Side-chain swaps in a nanobody against a bacterial TfoX domain protein

The starting design is a nanobody (VHH) that sits against a bacterial TfoX N-terminal domain-containing protein, using its three CDR loops and a little of its framework.

Target: MPITFNPAIKLILDDLLLTHPLVHAGKMFGYPAYYVGKKLCMCVFEQGVGLKVPVETAAQLLERDPNVIPFMPLGRPKMREWIQINLSNAEDYKQYMPLFEESINYVHKQAEKTAKKTAQNIG

Starting binder: EVQLVESGGGLVQPGRSLTLSCAASGFPFSTYIMGWYRQAPGKQRELVAAILESSSRYADSVKGRFTISRDNAKNSIYLQMNSLRPEDTALYYCAAAESVYEEEKYWGQGTQVTVSS

Folding the sequences together gives this model.
Amino acid sequence: MPITFNPAIKLILDDLLLTHPLVHAGKMFGYPAYYVGKKLCMCVFEQGVGLKVPVETAAQLLERDPNVIPFMPLGRPKMREWIQINLSNAEDYKQYMPLFEESINYVHKQAEKTAKKTAQNIG
Amino acid sequence: EVQLVESGGGLVQPGRSLTLSCAASGFPFSTYIMGWYRQAPGKQRELVAAILESSSRYADSVKGRFTISRDNAKNSIYLQMNSLRPEDTALYYCAAAESVYEEEKYWGQGTQVTVSS
């Protein structure tokens, strides 16, 4: 299967996200991705952007925003914290910057919890 | 102890083929996403190919020339590299991730592939 994503969205997200001190670029199964620690935060996937948000935020957006669908990468089951935002114009992703910040902060807290557990297990 | 051990690298002429192998141990291999990455001198490490169950993905630069495969009985993945070019010269790493939602957890030491006349 080919890796399909919109390069214009990647350019926009690179500009928006890679200046953030917590975010580094990577790949999610070949798709452009943005990580906080070891955890996926956002990725450029097919026609849109997948991202992790608190479950309450995801539920509200899935209900109220017609641009938002569940993020189901590579045929994986729906996850309550994962949504995909599909916009026809890549520049319009700039309007979601507050949600992207919420996602980064949420994933950062989860990554800190994992690092704490790993450090305690090592001793 | 988790180990990923790559083998099969070497010096080959352009247009020739190589097969890389990666033997894995110490984790539930069949449920992990496995991948091949490469890093050329002075460049960032890049994904070459990845496989989850029977689904595979390739970087554009190797599509049609490289094939990733998986043998769960042998806890191994392979990279068949055909029509090799000088720009394929790199240190090739095997890597493993627990899910699509997490960065790679385990890395091998790498096997060198050099494509030169």

Every structure and every gain or loss in binding described here is computed, and none has been checked by experiment. Residues are numbered sequentially along each chain, without an antibody numbering scheme.

Binder residues I33, L47 and A50 gather around target F29, an aromatic loop residue. In CDR2, L52 and E53 meet target R76, while R57 lies against target M1 and L74. CDR3 sets V100 and Y101 on a largely hydrophobic surface, with E102 and E103 making polar contacts nearby. Each variant is made from the best design so far, called the parent, and compared with it.

1. What does Y to R at position 58 do? The variant ranks about level with the parent, which is kept. In CDR2, Y58 only grazes target I3, whereas R58 makes backbone hydrogen bonds with target M1 and I3. Binder A97 and E104 also reach target F29. These extra contacts bring no clear predicted gain.

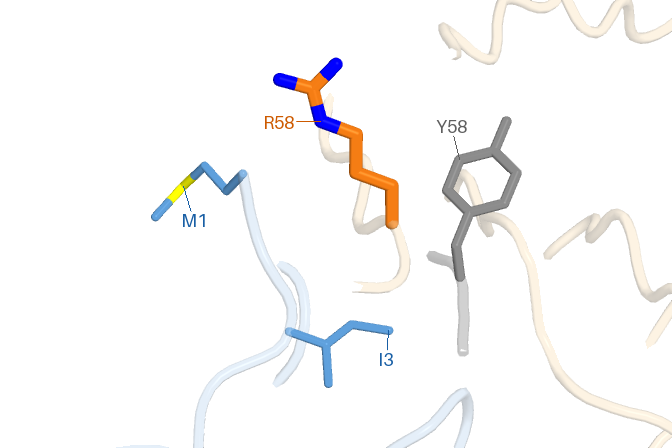
Y to R at position 58 beside target M1 and I3, with the old side chain gray, the new one orange and target residues blue. Here and below, any dashes link polar atoms that lie close in one sampled model; the description keeps to bonds found in a majority of the models.

2. How do I to V at position 51 and V to A at position 100 fare together? The variant ranks lower and has no reliably modelled placement. In the parent, I51 has no lasting target contact, while V100 rests on target M28, P73 and L74. Trimming that hydrophobic contact is a plausible cost, though the swap at 51 could also matter.

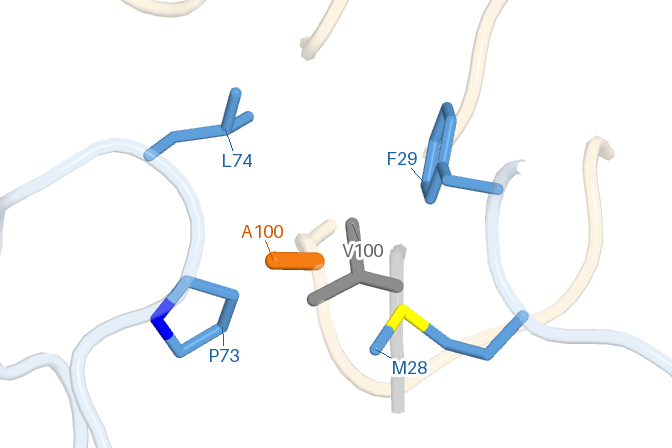
V to A at position 100, with target M28, F29, P73 and L74.

3. Does A to S at position 50 make a difference? The predicted effect is neutral, and the parent stays. Both side chains lie against target F29, and binder A97 and E104 gain contact with that ring. This CDR2 site seems to tolerate a hydroxyl on a small side chain.

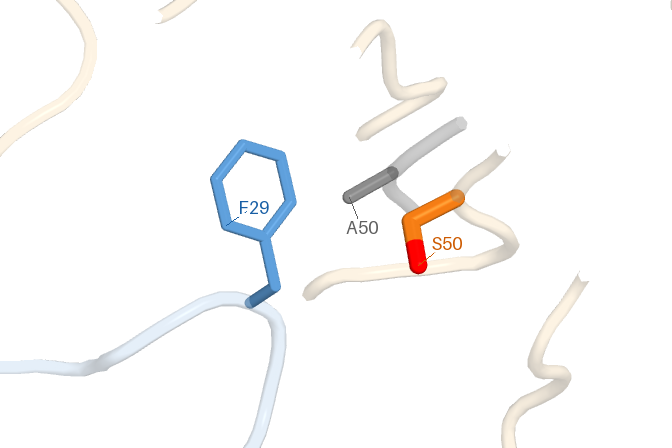
A to S at position 50, next to target F29.

4. What follows from I to N at position 33 with E to A at position 103? A weaker binder is expected. The parent's I33 touches target F29, and its E103 hydrogen-bonds to target H24 while leaning on Y35. The variant's contacts are uncertain, but asparagine is a polar partner for a phenyl ring and alanine's side chain cannot hydrogen-bond, so either swap may contribute.

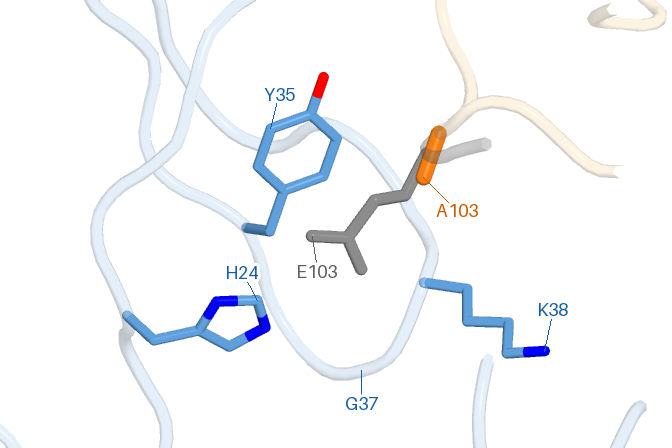
E to A at position 103, with target H24, Y35, G37 and K38.

5. What if Y to R at position 58 comes with Y to N at position 101? The pair is inferior by the score, and its binding geometry is unresolved. Binder Y101 normally nestles among target L40, F71, P73, M79 and W82. Because the swap at 58 is neutral alone, the likelier cause is small, polar asparagine failing to cover this hydrophobic patch.

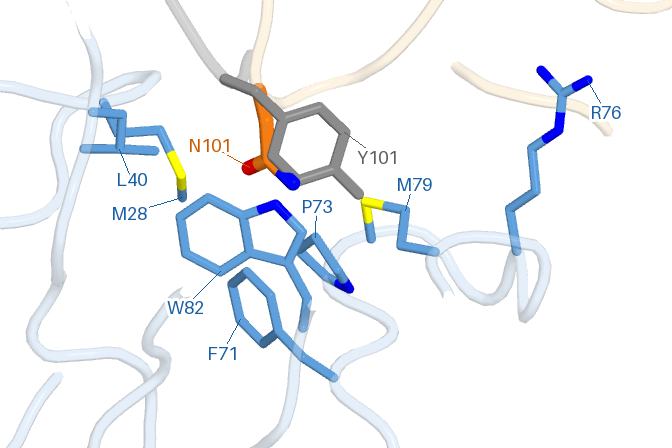
Y to N at position 101, among target L40, F71, P73, M79 and W82.

6. Where does Y to L at position 101 plus E to Y at position 103 rank? It ranks lower, with no dependable model of the complex. Leucine keeps a hydrophobic group but gives up the ring beside target F71 and W82. Tyrosine replaces the carboxylate that bonds to target H24. The two effects cannot be separated.

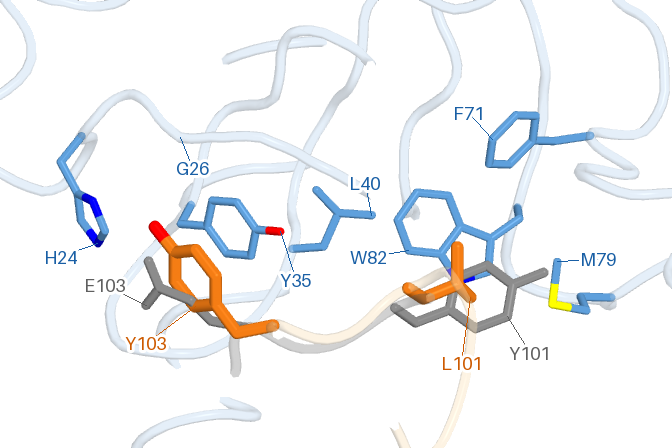
Y to L at position 101 and E to Y at position 103, with target H24, Y35, F71 and W82.

7. What comes of R to F at position 57 and V to N at position 100? The predicted effect is negative. The parent's R57 lies along target M1 and L74, and V100 meets target M28, P73 and L74. An amide may suit that nonpolar surface poorly, or the rigid phenyl ring may fit badly at 57. The variant is too uncertainly placed to tell.

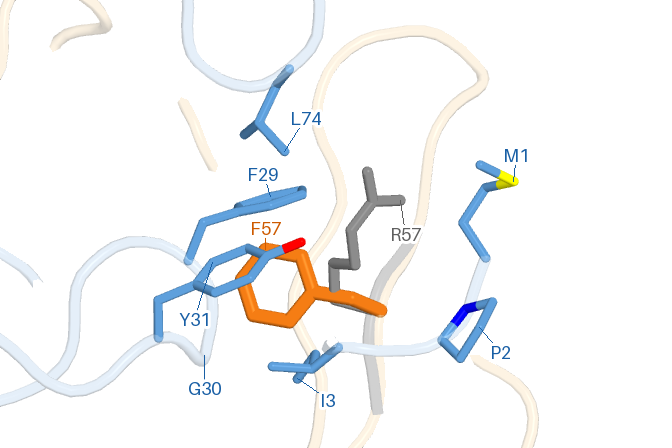
R to F at position 57, overlaid on the parent's pose near target M1, I3 and L74.

8. How about R to N at position 57 with Y to I at position 101? This variant is expected to be a weaker binder, and its contacts cannot be assigned. Asparagine shortens the side chain that reaches target M1 and L74. Branched isoleucine probably cannot reproduce tyrosine's flat face against target F71 and W82, although neither swap is tested alone.

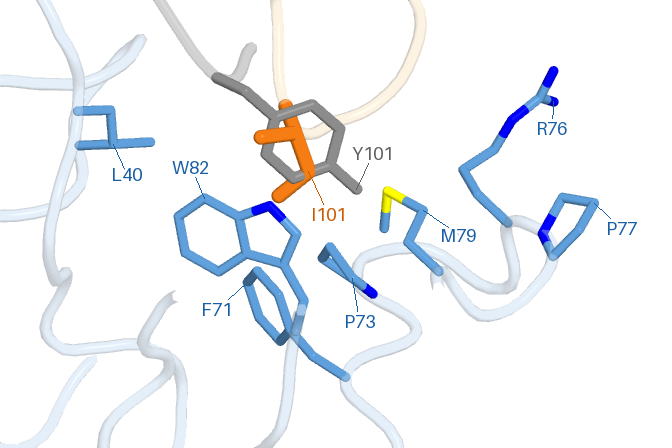
Y to I at position 101, with target L40, F71, P73, M79 and W82.

9. Does L to I at position 52 shift the ranking? It stays about the same, so leucine is retained. Binder L52 touches target R76, while I52 touches target L74 instead. Moving the branch point appears to trade one contact for another of similar worth.

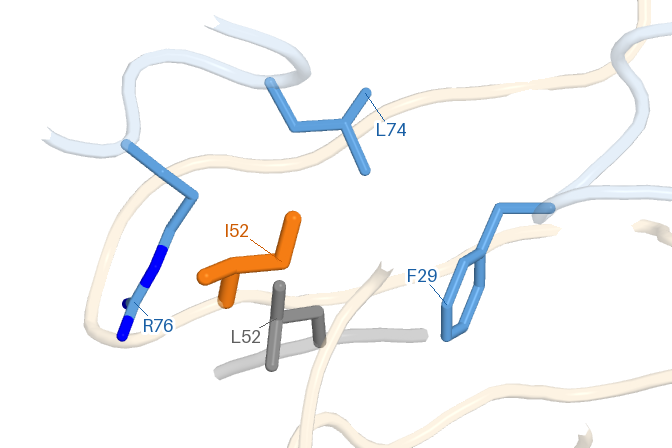
L to I at position 52, near target F29, L74 and R76.

10. What happens with Y to L at position 101 and E to R at position 104? The variant ranks lower and finds no convincing position on the target. Binder E104 has no persistent contact in the parent, which points to the loss of the Y101 ring from the hydrophobic patch. Reversing a charge in CDR3 could still play a part.

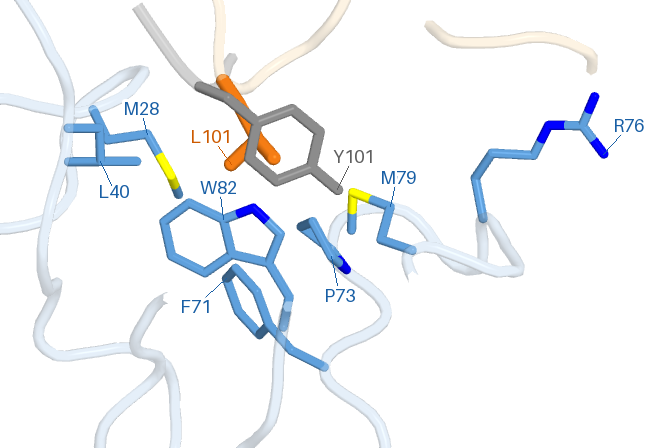
Y to L at position 101, beside target L40, F71, M79 and W82.

11. What is the effect of I to F at position 33 alone? By the score, the variant is inferior. In CDR1, I33 sits against target F29, with binder L47 and A50 touching the same ring. No trustworthy structure emerges for F33, but a larger, stiffer side chain may crowd this cluster despite being hydrophobic.

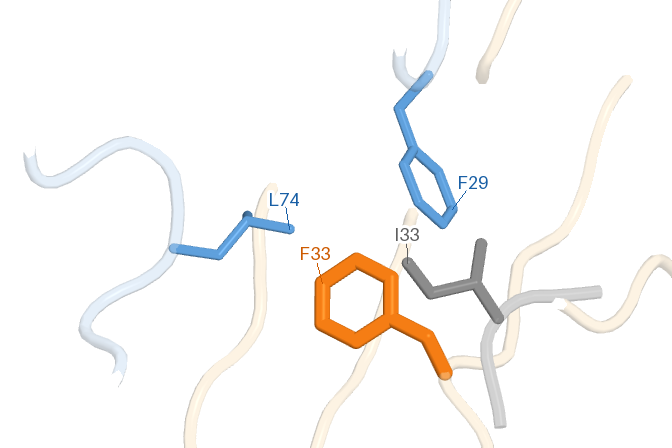
I to F at position 33, with target F29 and L74.

12. How does the design respond to Y to F at position 101 and E to M at position 102? Predicted binding is weaker, and the new interface is uncertain. Phenylalanine keeps the ring and drops only the hydroxyl, while methionine removes the charge that forms a salt bridge with target K39. The lost bridge is a reasonable suspect, but the hydroxyl may matter too.

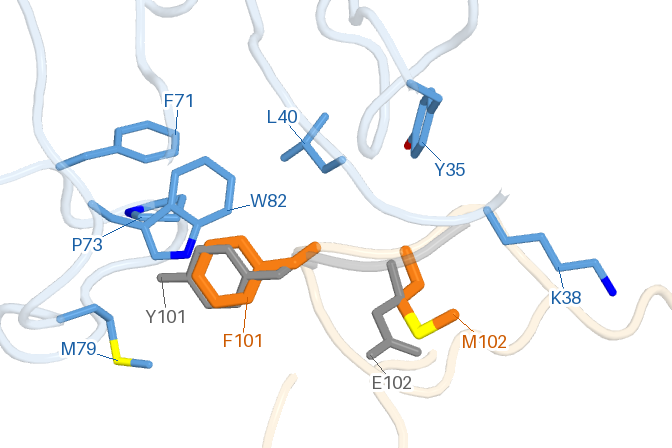
Y to F at position 101 and E to M at position 102, with target K38, L40, F71 and W82.

13. What do S to D at position 56 and R to I at position 57 bring? The variant ranks far higher and becomes the parent. Like serine before it, D56 only brushes target M1. Where R57 lies on target M1 and L74, I57 settles against target I3. Contact with target R76 also passes from binder L52 to V100. Pairing two compact hydrophobic side chains may explain the gain, but the swaps arrive together and also make CDR2 more negative.

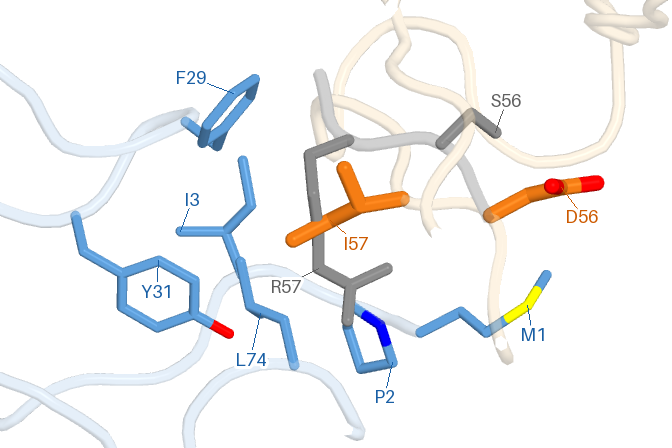
S to D at position 56 and R to I at position 57, with target M1, I3 and L74.

14. What about E to G at position 53 with S to R at position 54? The predicted effect is positive, and both swaps are carried forward. Binder E53 gives up its salt bridge with target R76, and S54 its faint touch on target L74 and G75. Neither replacement holds a steady contact. Meanwhile, binder L52 gains target F29 and V100 loses target M28. The contacts do not readily explain the gain, though glycine may let CDR2 settle differently.

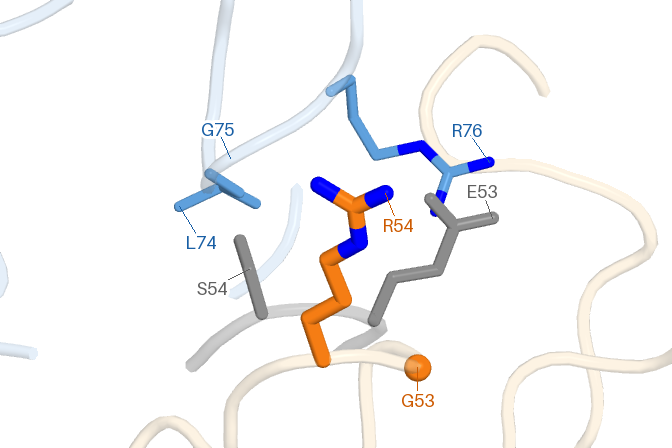
E to G at position 53 and S to R at position 54, near target L74, G75 and R76.

15. How do I to Y at position 57 and A to W at position 59 compare with the parent? A much weaker binder is expected. The parent's I57 rests on target I3, which A59 just skims. The variant cannot be placed with confidence, and one interpretation is that bulky aromatic rings leave too little room for the target's N-terminal segment.

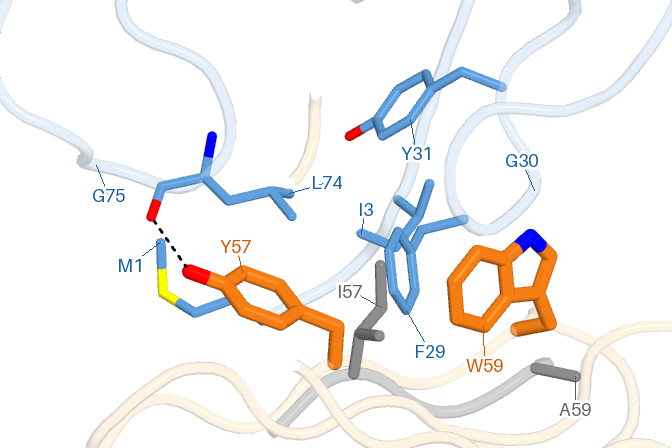
I to Y at position 57 and A to W at position 59, with target M1, I3, F29 and Y31.

16. What does V to R at position 100 do alone? It ranks far lower, leaving no reliable picture of the complex. In the current parent, V100 lies against target F29 and R76. Arginine is much longer and would bring positive charge near target R76, so crowding and repulsion are both plausible.

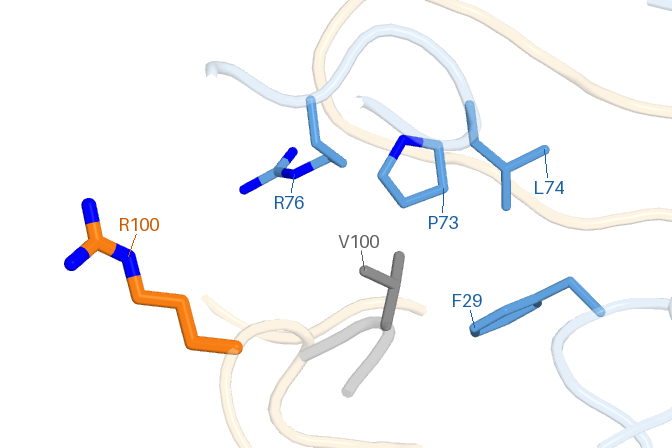
V to R at position 100, overlaid on the parent's pose beside target F29, P73, L74 and R76.

17. Where do A to Y at position 50 and E to Q at position 104 lead? The result is far inferior by the score. Binder A50 sits directly against target F29, while E104 only skirts target F29 and K38. The new contacts are unknown. Serine's earlier tolerance at 50 fits a site with room only for small residues, though the charge lost at 104 may contribute.

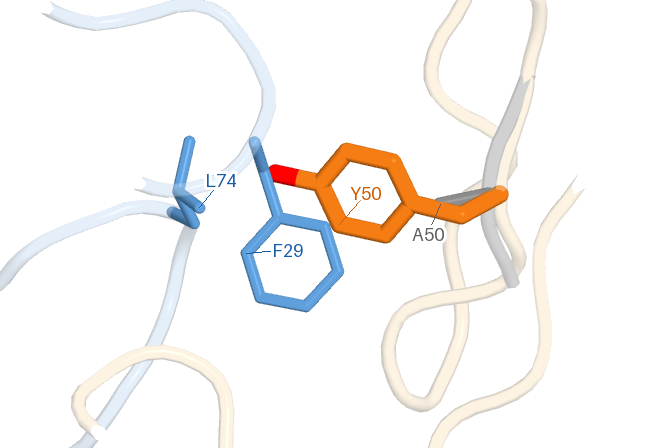
A to Y at position 50, overlaid on the parent's pose near target F29 and L74.

18. How does E to L at position 103 fare? The variant ranks lower. Leucine keeps the contact with target Y35 and the parent's backbone hydrogen bond to target K38, and adds packing against K38, but the hydrogen bond to target H24 disappears. Binder V100 also shifts from target R76 to M28 and L74. Added nonpolar contact apparently does not repay the lost polar bond.

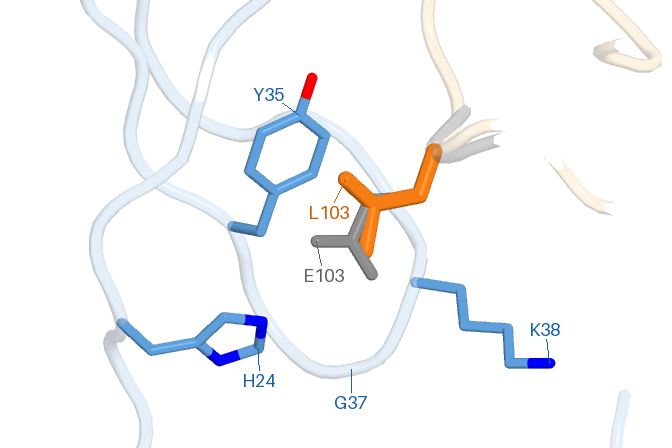
E to L at position 103, with target H24, Y35, G37 and K38.

19. What comes of K to L at position 105? The variant is far superior by the score, and the swap is kept. Binder K105 has no stable target contact, whereas L105 lies against target F29. Binder A97 joins it there, Y58 gains backbone hydrogen bonds with target M1 and I3, and V100 leaves target R76. Leucine probably extends the hydrophobic enclosure around the ring, which may help seat the rest of the interface.

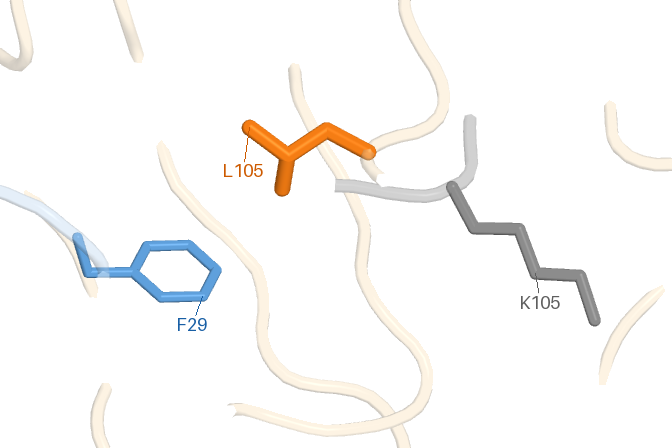
K to L at position 105 beside target F29, with the parent overlaid on the variant's pose.

The best design overall is variant 19: EVQLVESGGGLVQPGRSLTLSCAASGFPFSTYIMGWYRQAPGKQRELVAAILGRSDIYADSVKGRFTISRDNAKNSIYLQMNSLRPEDTALYYCAAAESVYEEELYWGQGTQVTVSS

It carries D56 and I57, G53 and R54, and L105. It ranks far higher than the starting design, and its interface is predicted with confidence.

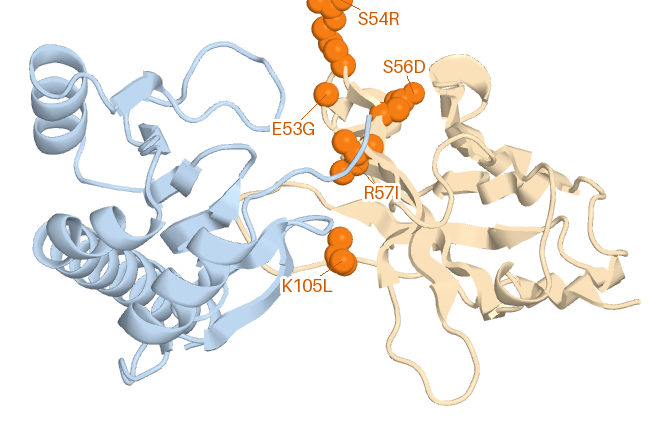
The whole final complex, with the target pale blue, the binder pale orange and side chains that differ from the start as orange spheres.

The predictions favor a close-fitting hydrophobic cradle for target F29, built from binder I33, L47, A50, L52, A97, V100 and L105. Leucine at 105 is the clearest gain from a single swap. Size seems to matter as much as hydrophobicity: position 50 accepts alanine or serine and 52 accepts leucine or isoleucine, while variants with an aromatic ring at 33 or 50 rank lower.

In CDR3, they favor tyrosine at 101, against target F71, P73, M79 and W82 and with its backbone bonded to target L40. Every variant replacing it ranks lower, though each carries a second swap. Glutamates at 102 and 103 supply partners for target K39 and H24, with the more direct evidence at 103.

At the target's N-terminus, the favored arrangement has isoleucine at binder position 57 against target I3, flanked by backbone hydrogen bonds from D56 and Y58. The salt bridge from binder position 53 appears dispensable. On these predictions, the things to avoid are added bulk at 57 and 59 together, arginine at 100, crowding around target F29, and stripping CDR3 of the ring at 101 or the carboxylates that follow it.